# Fitting a minibinder to a DUF4065 domain-containing protein

This site on a DUF4065 domain-containing protein mixes oily side chains with charged and hydrogen-bonding ones, spread over helices and loops. A binder has to cover the greasy surface without stripping water from polar groups and leaving them unpartnered.

Target sequence: MYSPVQIANKFITLGNQHHNPLTHMQLQKLTYIAHGYYLALTGKPLLNECVSAWKYGPVIPGMYDAFKDYGNKPVTNVAVAPFGGIVTMDPQAESIIGAVYKFYGSKNGIELSTLTHMPGTPWSQAYNGIGSSIISNDAIKAYYHDLLNNRQQCQGL

Starting minibinder, 63 residues: SFDAKRWLRDNPEFLTFFRNAGGLADAKKFRKLLKEEAKEYPNDFSEEAVDRFIDVLEELLKQ

This is the structural model for those sequences.
Amino acid sequence: MYSPVQIANKFITLGNQHHNPLTHMQLQKLTYIAHGYYLALTGKPLLNECVSAWKYGPVIPGMYDAFKDYGNKPVTNVAVAPFGGIVTMDPQAESIIGAVYKFYGSKNGIELSTLTHMPGTPWSQAYNGIGSSIISNDAIKAYYHDLLNNRQQCQGL
Amino acid sequence: SFDAKRWLRDNPEFLTFFRNAGGLADAKKFRKLLKEEAKEYPNDFSEEAVDRFIDVLEELLKQ
């Protein structure tokens, strides 16, 4: 398991390397999606923190605190201690982060928002309309496992 | 610029979800949710872009 800021720093680095600096909103969505695919593919959580269902979709509160001062500007620098730094991760985490960046890193905000909080998502199941609640890792795992099976069926036999 | 009609054709599971659920009523709720997020993140997308996207979704749902 890794801190959300450690995962975000990987995406910040990838964004900078590809001349595609990412916003705080993009970092929230990409980190959540990576957590979902890691749960589905490995059975284990990527994040050492819970994902919350906020009014505006799935949010990782520790990332919000780390990057809120950028406002809506692209996040160009990795976050410093105490939240993170750049760490070497297990090979599956590195592979999933790279793949998530490749497929989602250039998607526009409507696409990312739709994919993460449309009706039928783990967010929609957890959101109670009053305040924040936790989106269970089991719900996230089941959703992304179903996405993987559907993509295999569409590509498949 | 984001091409909503092409995106919805390339992602048919999204349209199918709305057809199998509350249809236009769910599209109306989703418009409100996306507009609230656009207000929070105006540099990522705009309320006007949300309206264009959901207008196309609603048009396709009527077919």
């Amino acid at each position: 398991m890794y801190s959300p800021v450690q995962i975000a720093n990987k995406f910040i680095t990838l964004g900078n390397q590809h001349h595609n600096p990412l916003t705080h909103m993009q970092l929230q969505k990409l980190t959540y999606i990576a957590h979902g695919y890691y749960l589905a593919l490995t059975g284990k959580p990527l994040l050492n923190e819970c994902v919350s269902a906020w009014k505006y979709g799935p949010v990782i509160p520790g990332m919000y605190d780390a990057f809120k001062d950028y406002g809506n500007k692209p996040v160009t620098n990795v976050a410093v201690a105490p939240f993170g730094g750049i760490v070497t991760m297990d090979p599956q985490a590195e592979s999933i982060i790279g793949a998530v960046y490749k497929f989602y890193g250039s998607k526009n905000g409507i696409e990312l928002s739709t994919l993460t909080h449309m009706p039928g998502t783990p967010w929609s199941q957890a959101y109670n309309g009053i305040g924040s609640s936790i989106i269970s890792n089991d719900a996230i795992k089941a959703y992304y496992h179903d996405l993987l099976n559907n993509r295999q069926q569409c590509q498949g036999l | 610029s984001f091409d909503a009609k092409r995106w919805l054709r390339d992602n048919p599971e999204f349209l199918t979800f709305f057809r199998n659920a509350g249809g236009l009523a769910d599209a109306k709720k989703f418009r409100k949710l996306l507009k609230e997020e656009a207000k929070e993140y105006p540099n990522d997308f705009s309320e006007e872009a949300v309206d264009r996207f959901i207008d196309v979704l609603e048009e396709l749902l009527k077919q």

Every structure here, and every verdict on whether binding rises, falls or holds, is computed rather than measured. Each variant makes substitutions in the parent sequence, meaning the best binder so far.

## 1. Phe30 to Asn

Phe30, in the binder's third helix, rests against target Thr114, His117 and Met118. Is the Asn variant predicted to bind better than the parent sequence, worse, or the same?

Result: Worse.

The variant cannot be placed confidently on the target. A small amide probably makes a poor substitute for the ring's broad nonpolar surface.

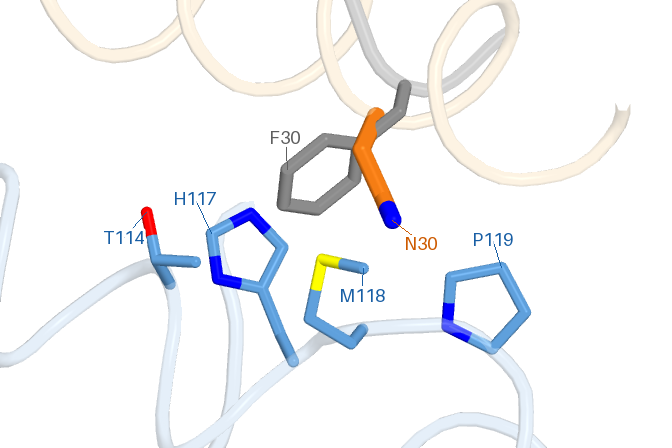
Phe30 to Asn beside target Thr114, His117, Met118 and Pro119, with the old side chain gray, the new one orange and target residues blue. Throughout, dashed lines are the polar contacts of just the one model drawn; only those that persist from model to model count as bonds in the text.

## 2. Phe17 to Asn

Phe17, in the binder's second helix, touches target Met118 and Pro119. Is Asn expected to enhance or reduce affinity?

Result: Expected to enhance it greatly. This becomes the parent sequence.

Asn17 keeps the Met118 contact and hydrogen-bonds to the Pro119 backbone. Binder Phe14, Phe18 and Asp26 gain contacts nearby, while Leu33 and Asn43 lose some. The benefit may come from this wider resettling as much as from the new bond.

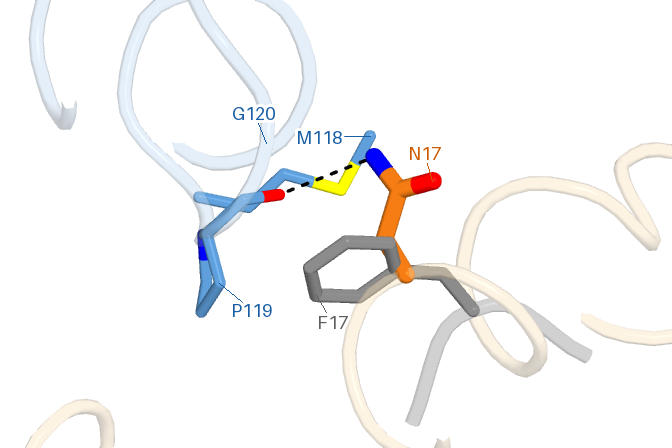
Phe17 to Asn beside target Met118, Pro119 and Gly120.

## 3. Glu37 to Asp

Glu37, in the binder's third helix, forms a salt bridge with target Lys29, hydrogen-bonds to Ser113 and His117, and leans on Tyr56. Quick check on Asp: predicted gain, loss, or wash?

Result: A large loss.

Asp keeps the other partners but loses Lys29, probably because it is one carbon shorter. Binder Asn17 also loses its contacts. The same charge is apparently not enough without the reach.

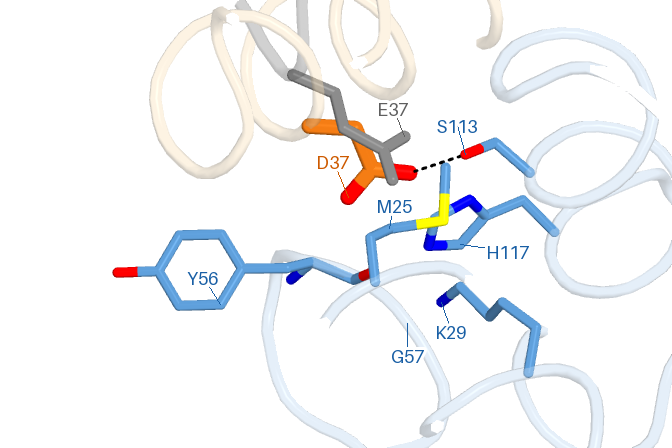
Glu37 to Asp among target Lys29, Tyr56, Ser113 and His117.

## 4. Glu13 to Thr

Glu13, in the binder's second helix, pairs with target Arg151. Would the Thr variant be expected to bind less well than the parent sequence?

Result: Yes, less well.

Short, neutral Thr makes no lasting contact with the target, so the missing salt bridge is the likely cost.

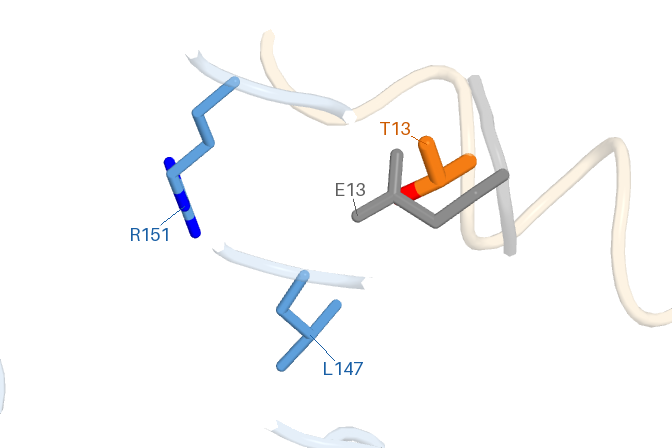
Glu13 to Thr near target Leu147 and Arg151.

## 5. Asn43 to Ser

Asn43, in a binder loop, hydrogen-bonds to the backbone of target Asn72. Claim: the Ser variant and the parent sequence have about equal predicted affinity. True or false?

Result: False; the variant is predicted to bind worse.

Ser keeps the hydrogen bond. Binder Phe45 loses touch with target Ser113, but the contacts do not clearly explain the drop.

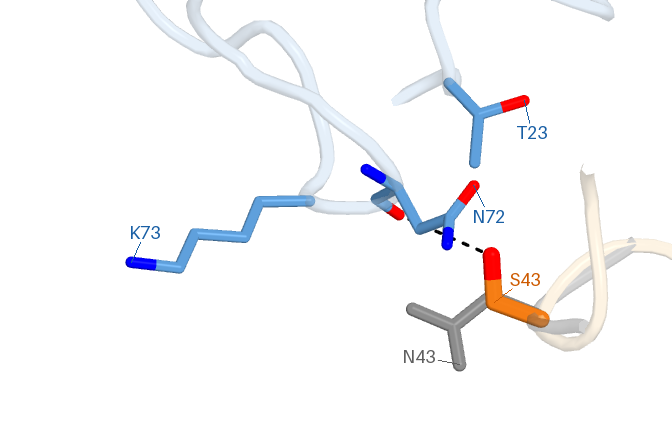
Asn43 to Ser near target Thr23, Asn72 and Lys73.

## 6. Thr16 to Arg and Val50 to Leu

Thr16, in the binder's second helix, has no stable target contact, while Val50, in the fourth, meets target Ile110. Up, down, or flat: where does predicted binding go?

Result: Up. Both substitutions are carried forward.

Arg16 finds no steady partner, and Leu50 still meets Ile110. The larger Leu may fit more snugly, but neither substitution can be credited alone. Binder Phe45 loses target Ser113 here too, so that contact seems dispensable.

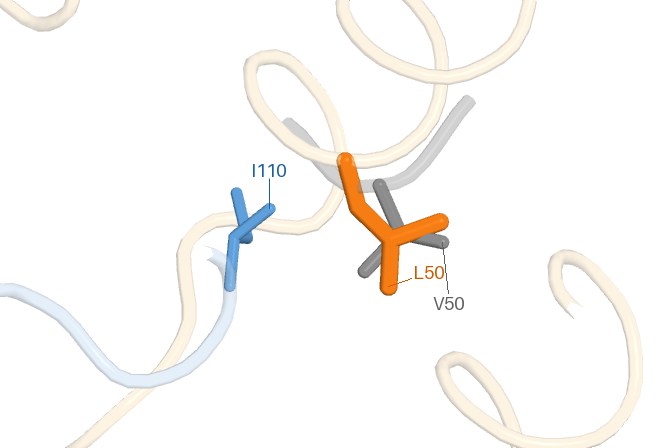
Val50 to Leu against target Ile110.

## 7. Phe45 to Met

Phe45, in a binder loop, lies against target Met25, Gly109 and Ile110. Is modelled binding with Met better, worse, or the same?

Result: Far worse.

Met45 retains Gly109 and Ile110 but misses Met25, and binder Phe2 and Trp7 also shed contacts. A flexible chain apparently cannot span this patch as the rigid ring does.

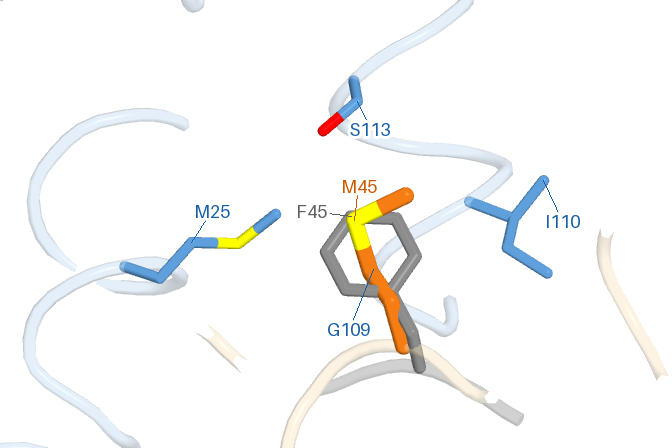
Phe45 to Met among target Met25, Gly109, Ile110 and Ser113.

## 8. Glu37 to Met

Binder Glu37 has polar links to target Lys29, Ser113 and His117, and touches Tyr56. Should we expect Met to raise or lower affinity?

Result: Expected to lower it.

Only the Tyr56 contact survives, and binder Phe30 loses target His117 and Met118. Met has the length, but presumably cannot make up for the carboxylate's bonds.

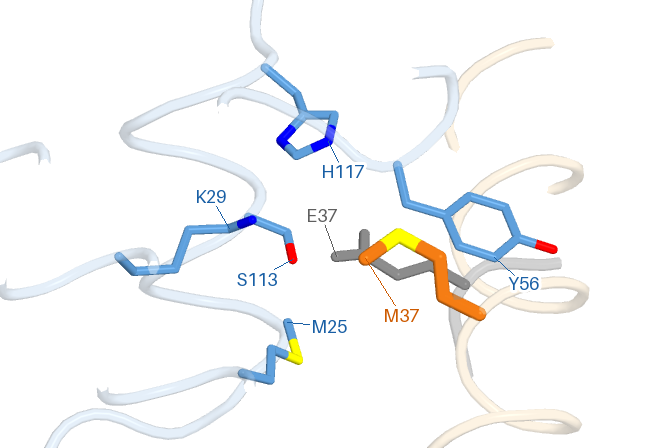
Glu37 to Met among target Lys29, Tyr56, Ser113 and His117.

## 9. Asn17 to Ile and Glu37 to Phe

Binder Asn17 engages target Met118 and Pro119, while binder Glu37 holds the polar cluster around target Lys29. Is this pair a computed gain, loss, or wash?

Result: A large loss.

No reliable bound arrangement emerges. Both substitutions remove hydrogen-bonding groups, a plausible cause, though their effects cannot be separated.

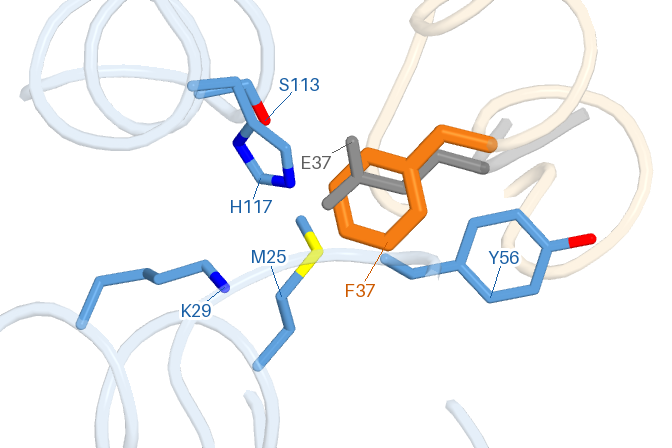
Glu37 to Phe among target Lys29, Tyr56, Ser113 and His117.

## 10. Leu50 to Ile

Binder Leu50 sits against target Ile110. Would the Ile variant be predicted to bind less well?

Result: No, about as well. Leu stays.

Ile makes the same contact, suggesting that this spot accepts either branching pattern in a nonpolar side chain of this size.

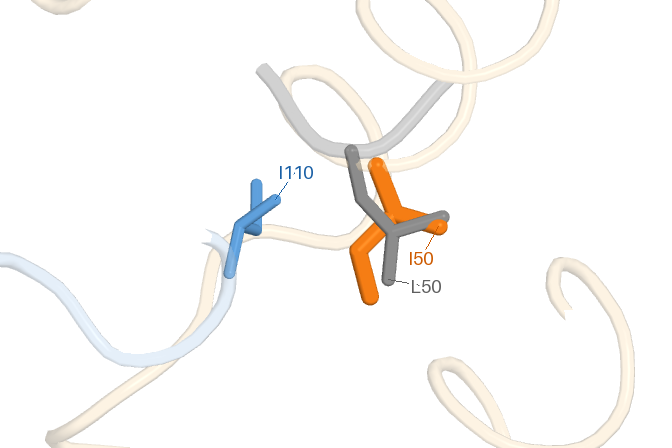
Leu50 to Ile against target Ile110.

## 11. Leu33 to Tyr and Ala49 to Phe

Leu33, in the binder's third helix, contacts target Lys55 and Tyr56. Ala49, in its fourth, just grazes target Ile110. Claim: these substitutions leave predicted binding about unchanged. True or false?

Result: False; predicted binding is far worse.

How the variant sits on the target is uncertain. Added aromatic bulk may crowd the interface or the binder's own fold, and either substitution could be responsible.

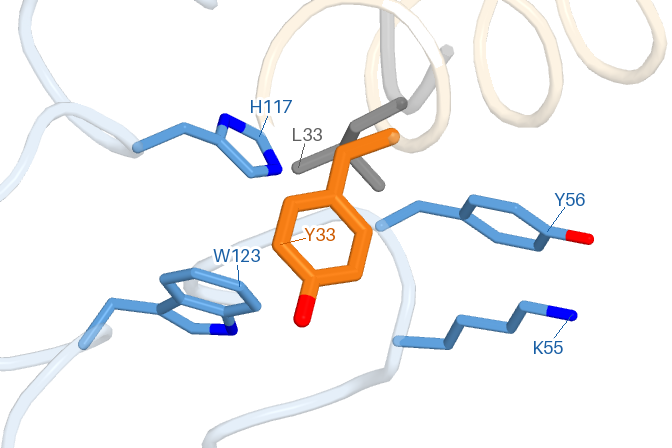
Leu33 to Tyr near target Lys55, Tyr56, His117 and Trp123.

## 12. Glu37 to Leu

Binder Glu37 reaches target Lys29, Tyr56, Ser113 and His117. Does Leu send modelled binding up, down, or leave it flat?

Result: Sharply down.

Leu touches only Tyr56, and binder Asn17 and Phe30 both lose target Met118. A hydrocarbon here probably leaves the target's polar groups poorly satisfied.

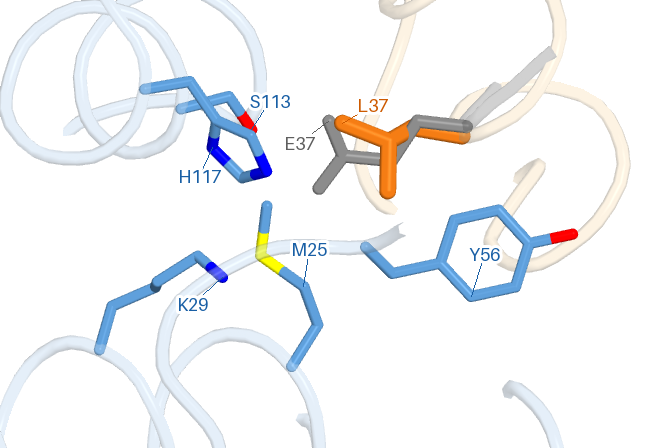
Glu37 to Leu among target Lys29, Tyr56, Ser113 and His117.

## 13. Arg16 to Leu and Glu37 to Val

Binder Arg16 has no regular target partner, whereas Glu37 bonds to target Lys29, Ser113 and His117. Is this variant predicted to be better than the parent sequence, worse, or the same?

Result: Far worse.

Leu16 stays unengaged, and Val37 keeps only a contact with target Tyr56. The single substitutions at position 37 point to the lost carboxylate, though Leu16 may contribute.

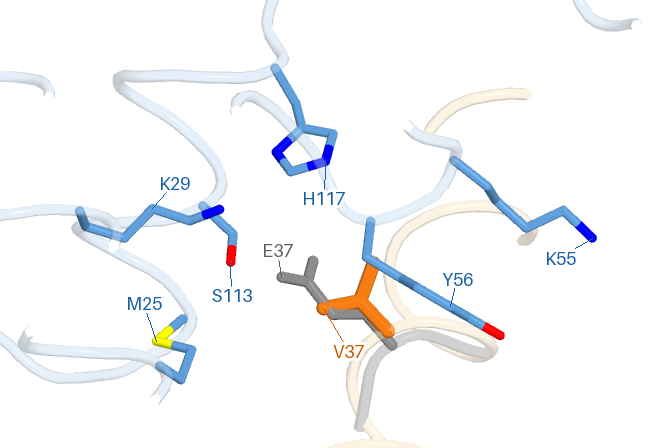
Glu37 to Val among target Lys29, Tyr56, Ser113 and His117.

## 14. Phe14 to Val

Phe14, in the binder's second helix, covers target Thr114, Leu115 and Met118. Is Val expected to be affinity-enhancing or affinity-reducing?

Result: Expected to be enhancing. Val14 joins the parent sequence.

Val keeps Thr114 and Met118, while binder Trp7 takes over the contact with Leu115. The smaller side chain may give Trp7 room to settle against the target helix.

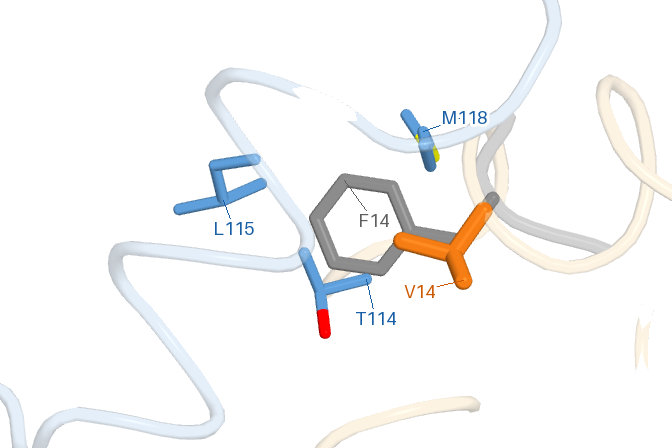
Phe14 to Val beside target Thr114, Leu115 and Met118.

## 15. Asn17 to Phe

Binder Asn17 touches target Met118 and bonds to the Pro119 backbone. Quick check on restoring Phe: predicted gain, loss, or wash?

Result: A wash. Asn stays.

Phe gives up the hydrogen bond but contacts target Met118 and Tyr143. Asn's earlier advantage therefore seems to depend on its surroundings, as binder positions 14, 16 and 50 have since changed.

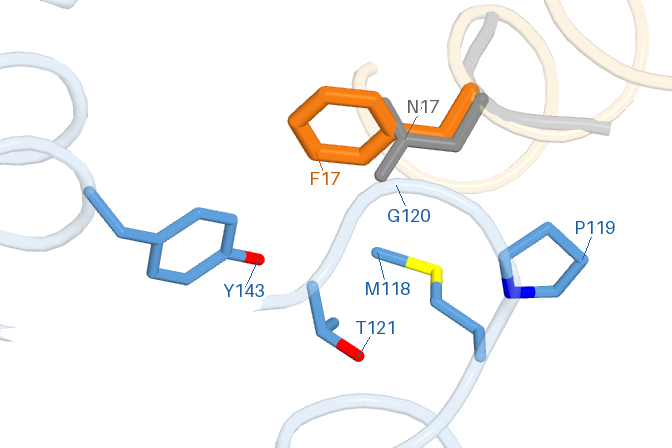
Asn17 to Phe near target Met118, Pro119 and Tyr143.

## 16. Asp26 to Ser

Asp26, in the binder's third helix, rests on target Pro119. Would Ser be expected to weaken binding?

Result: No, predicted binding is about the same. Asp stays.

Ser makes no persistent contact, and binder Phe30 loses target His117. Neither lost contact appears to matter much here.

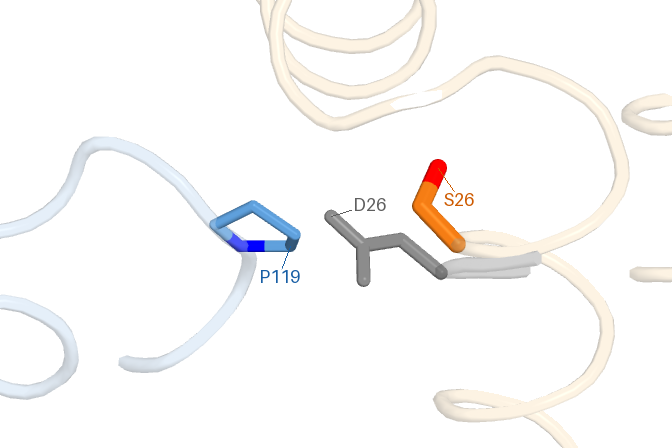
Asp26 to Ser near target Pro119.

## 17. Asp26 to Val

Here the binder acid touching target Pro119 becomes nonpolar. Claim: the Val variant and the parent sequence are predicted to bind about equally. True or false?

Result: True, about equally. Asp stays again.

Val keeps the Pro119 contact, while binder Phe30 again loses target His117. Charge seems unimportant at this position.

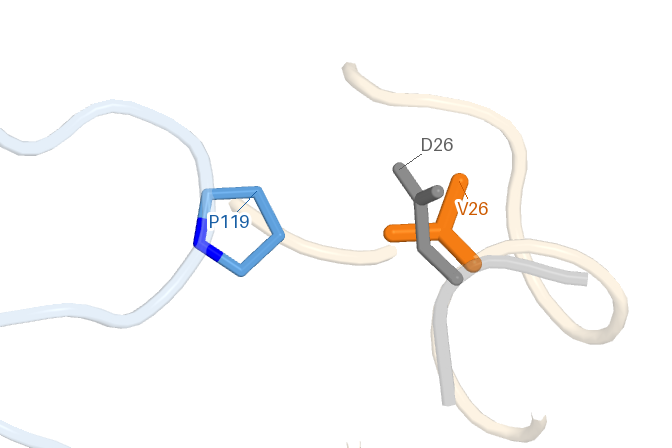
Asp26 to Val near target Pro119.

## What this target wants from a binder

The best design is variant 14, which carries Phe14 to Val, Thr16 to Arg, Phe17 to Asn and Val50 to Leu. It is predicted to bind far better than the start, with a confidently modelled interface.

Final sequence: SFDAKRWLRDNPEVLRNFRNAGGLADAKKFRKLLKEEAKEYPNDFSEEALDRFIDVLEELLKQ

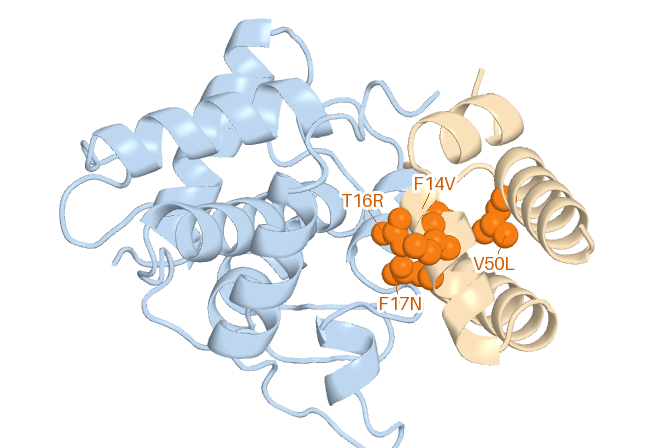
The final complex, with the target pale blue, the binder pale orange and side chains that differ from the start as orange spheres.

The predictions most consistently favor Glu at binder position 37, with the charge and reach to join target Lys29, Ser113 and His117. They also favor binder Glu13, which can pair with target Arg151, and Asn over Ser at 43.

Around these polar contacts, they favor Phe30 over target Thr114 and Met118, and Phe45 between target Met25 and Ile110. Compact Val is preferred to Phe at binder position 14, and Leu or Ile serves at 50. Position 17 accepts Asn or Phe in the final setting, while 26 tolerates Asp, Ser or Val.

The predictions argue against shortening Glu37 or making it nonpolar, giving up the rings at 30 and 45, and adding aromatic bulk at 33 and 49 together.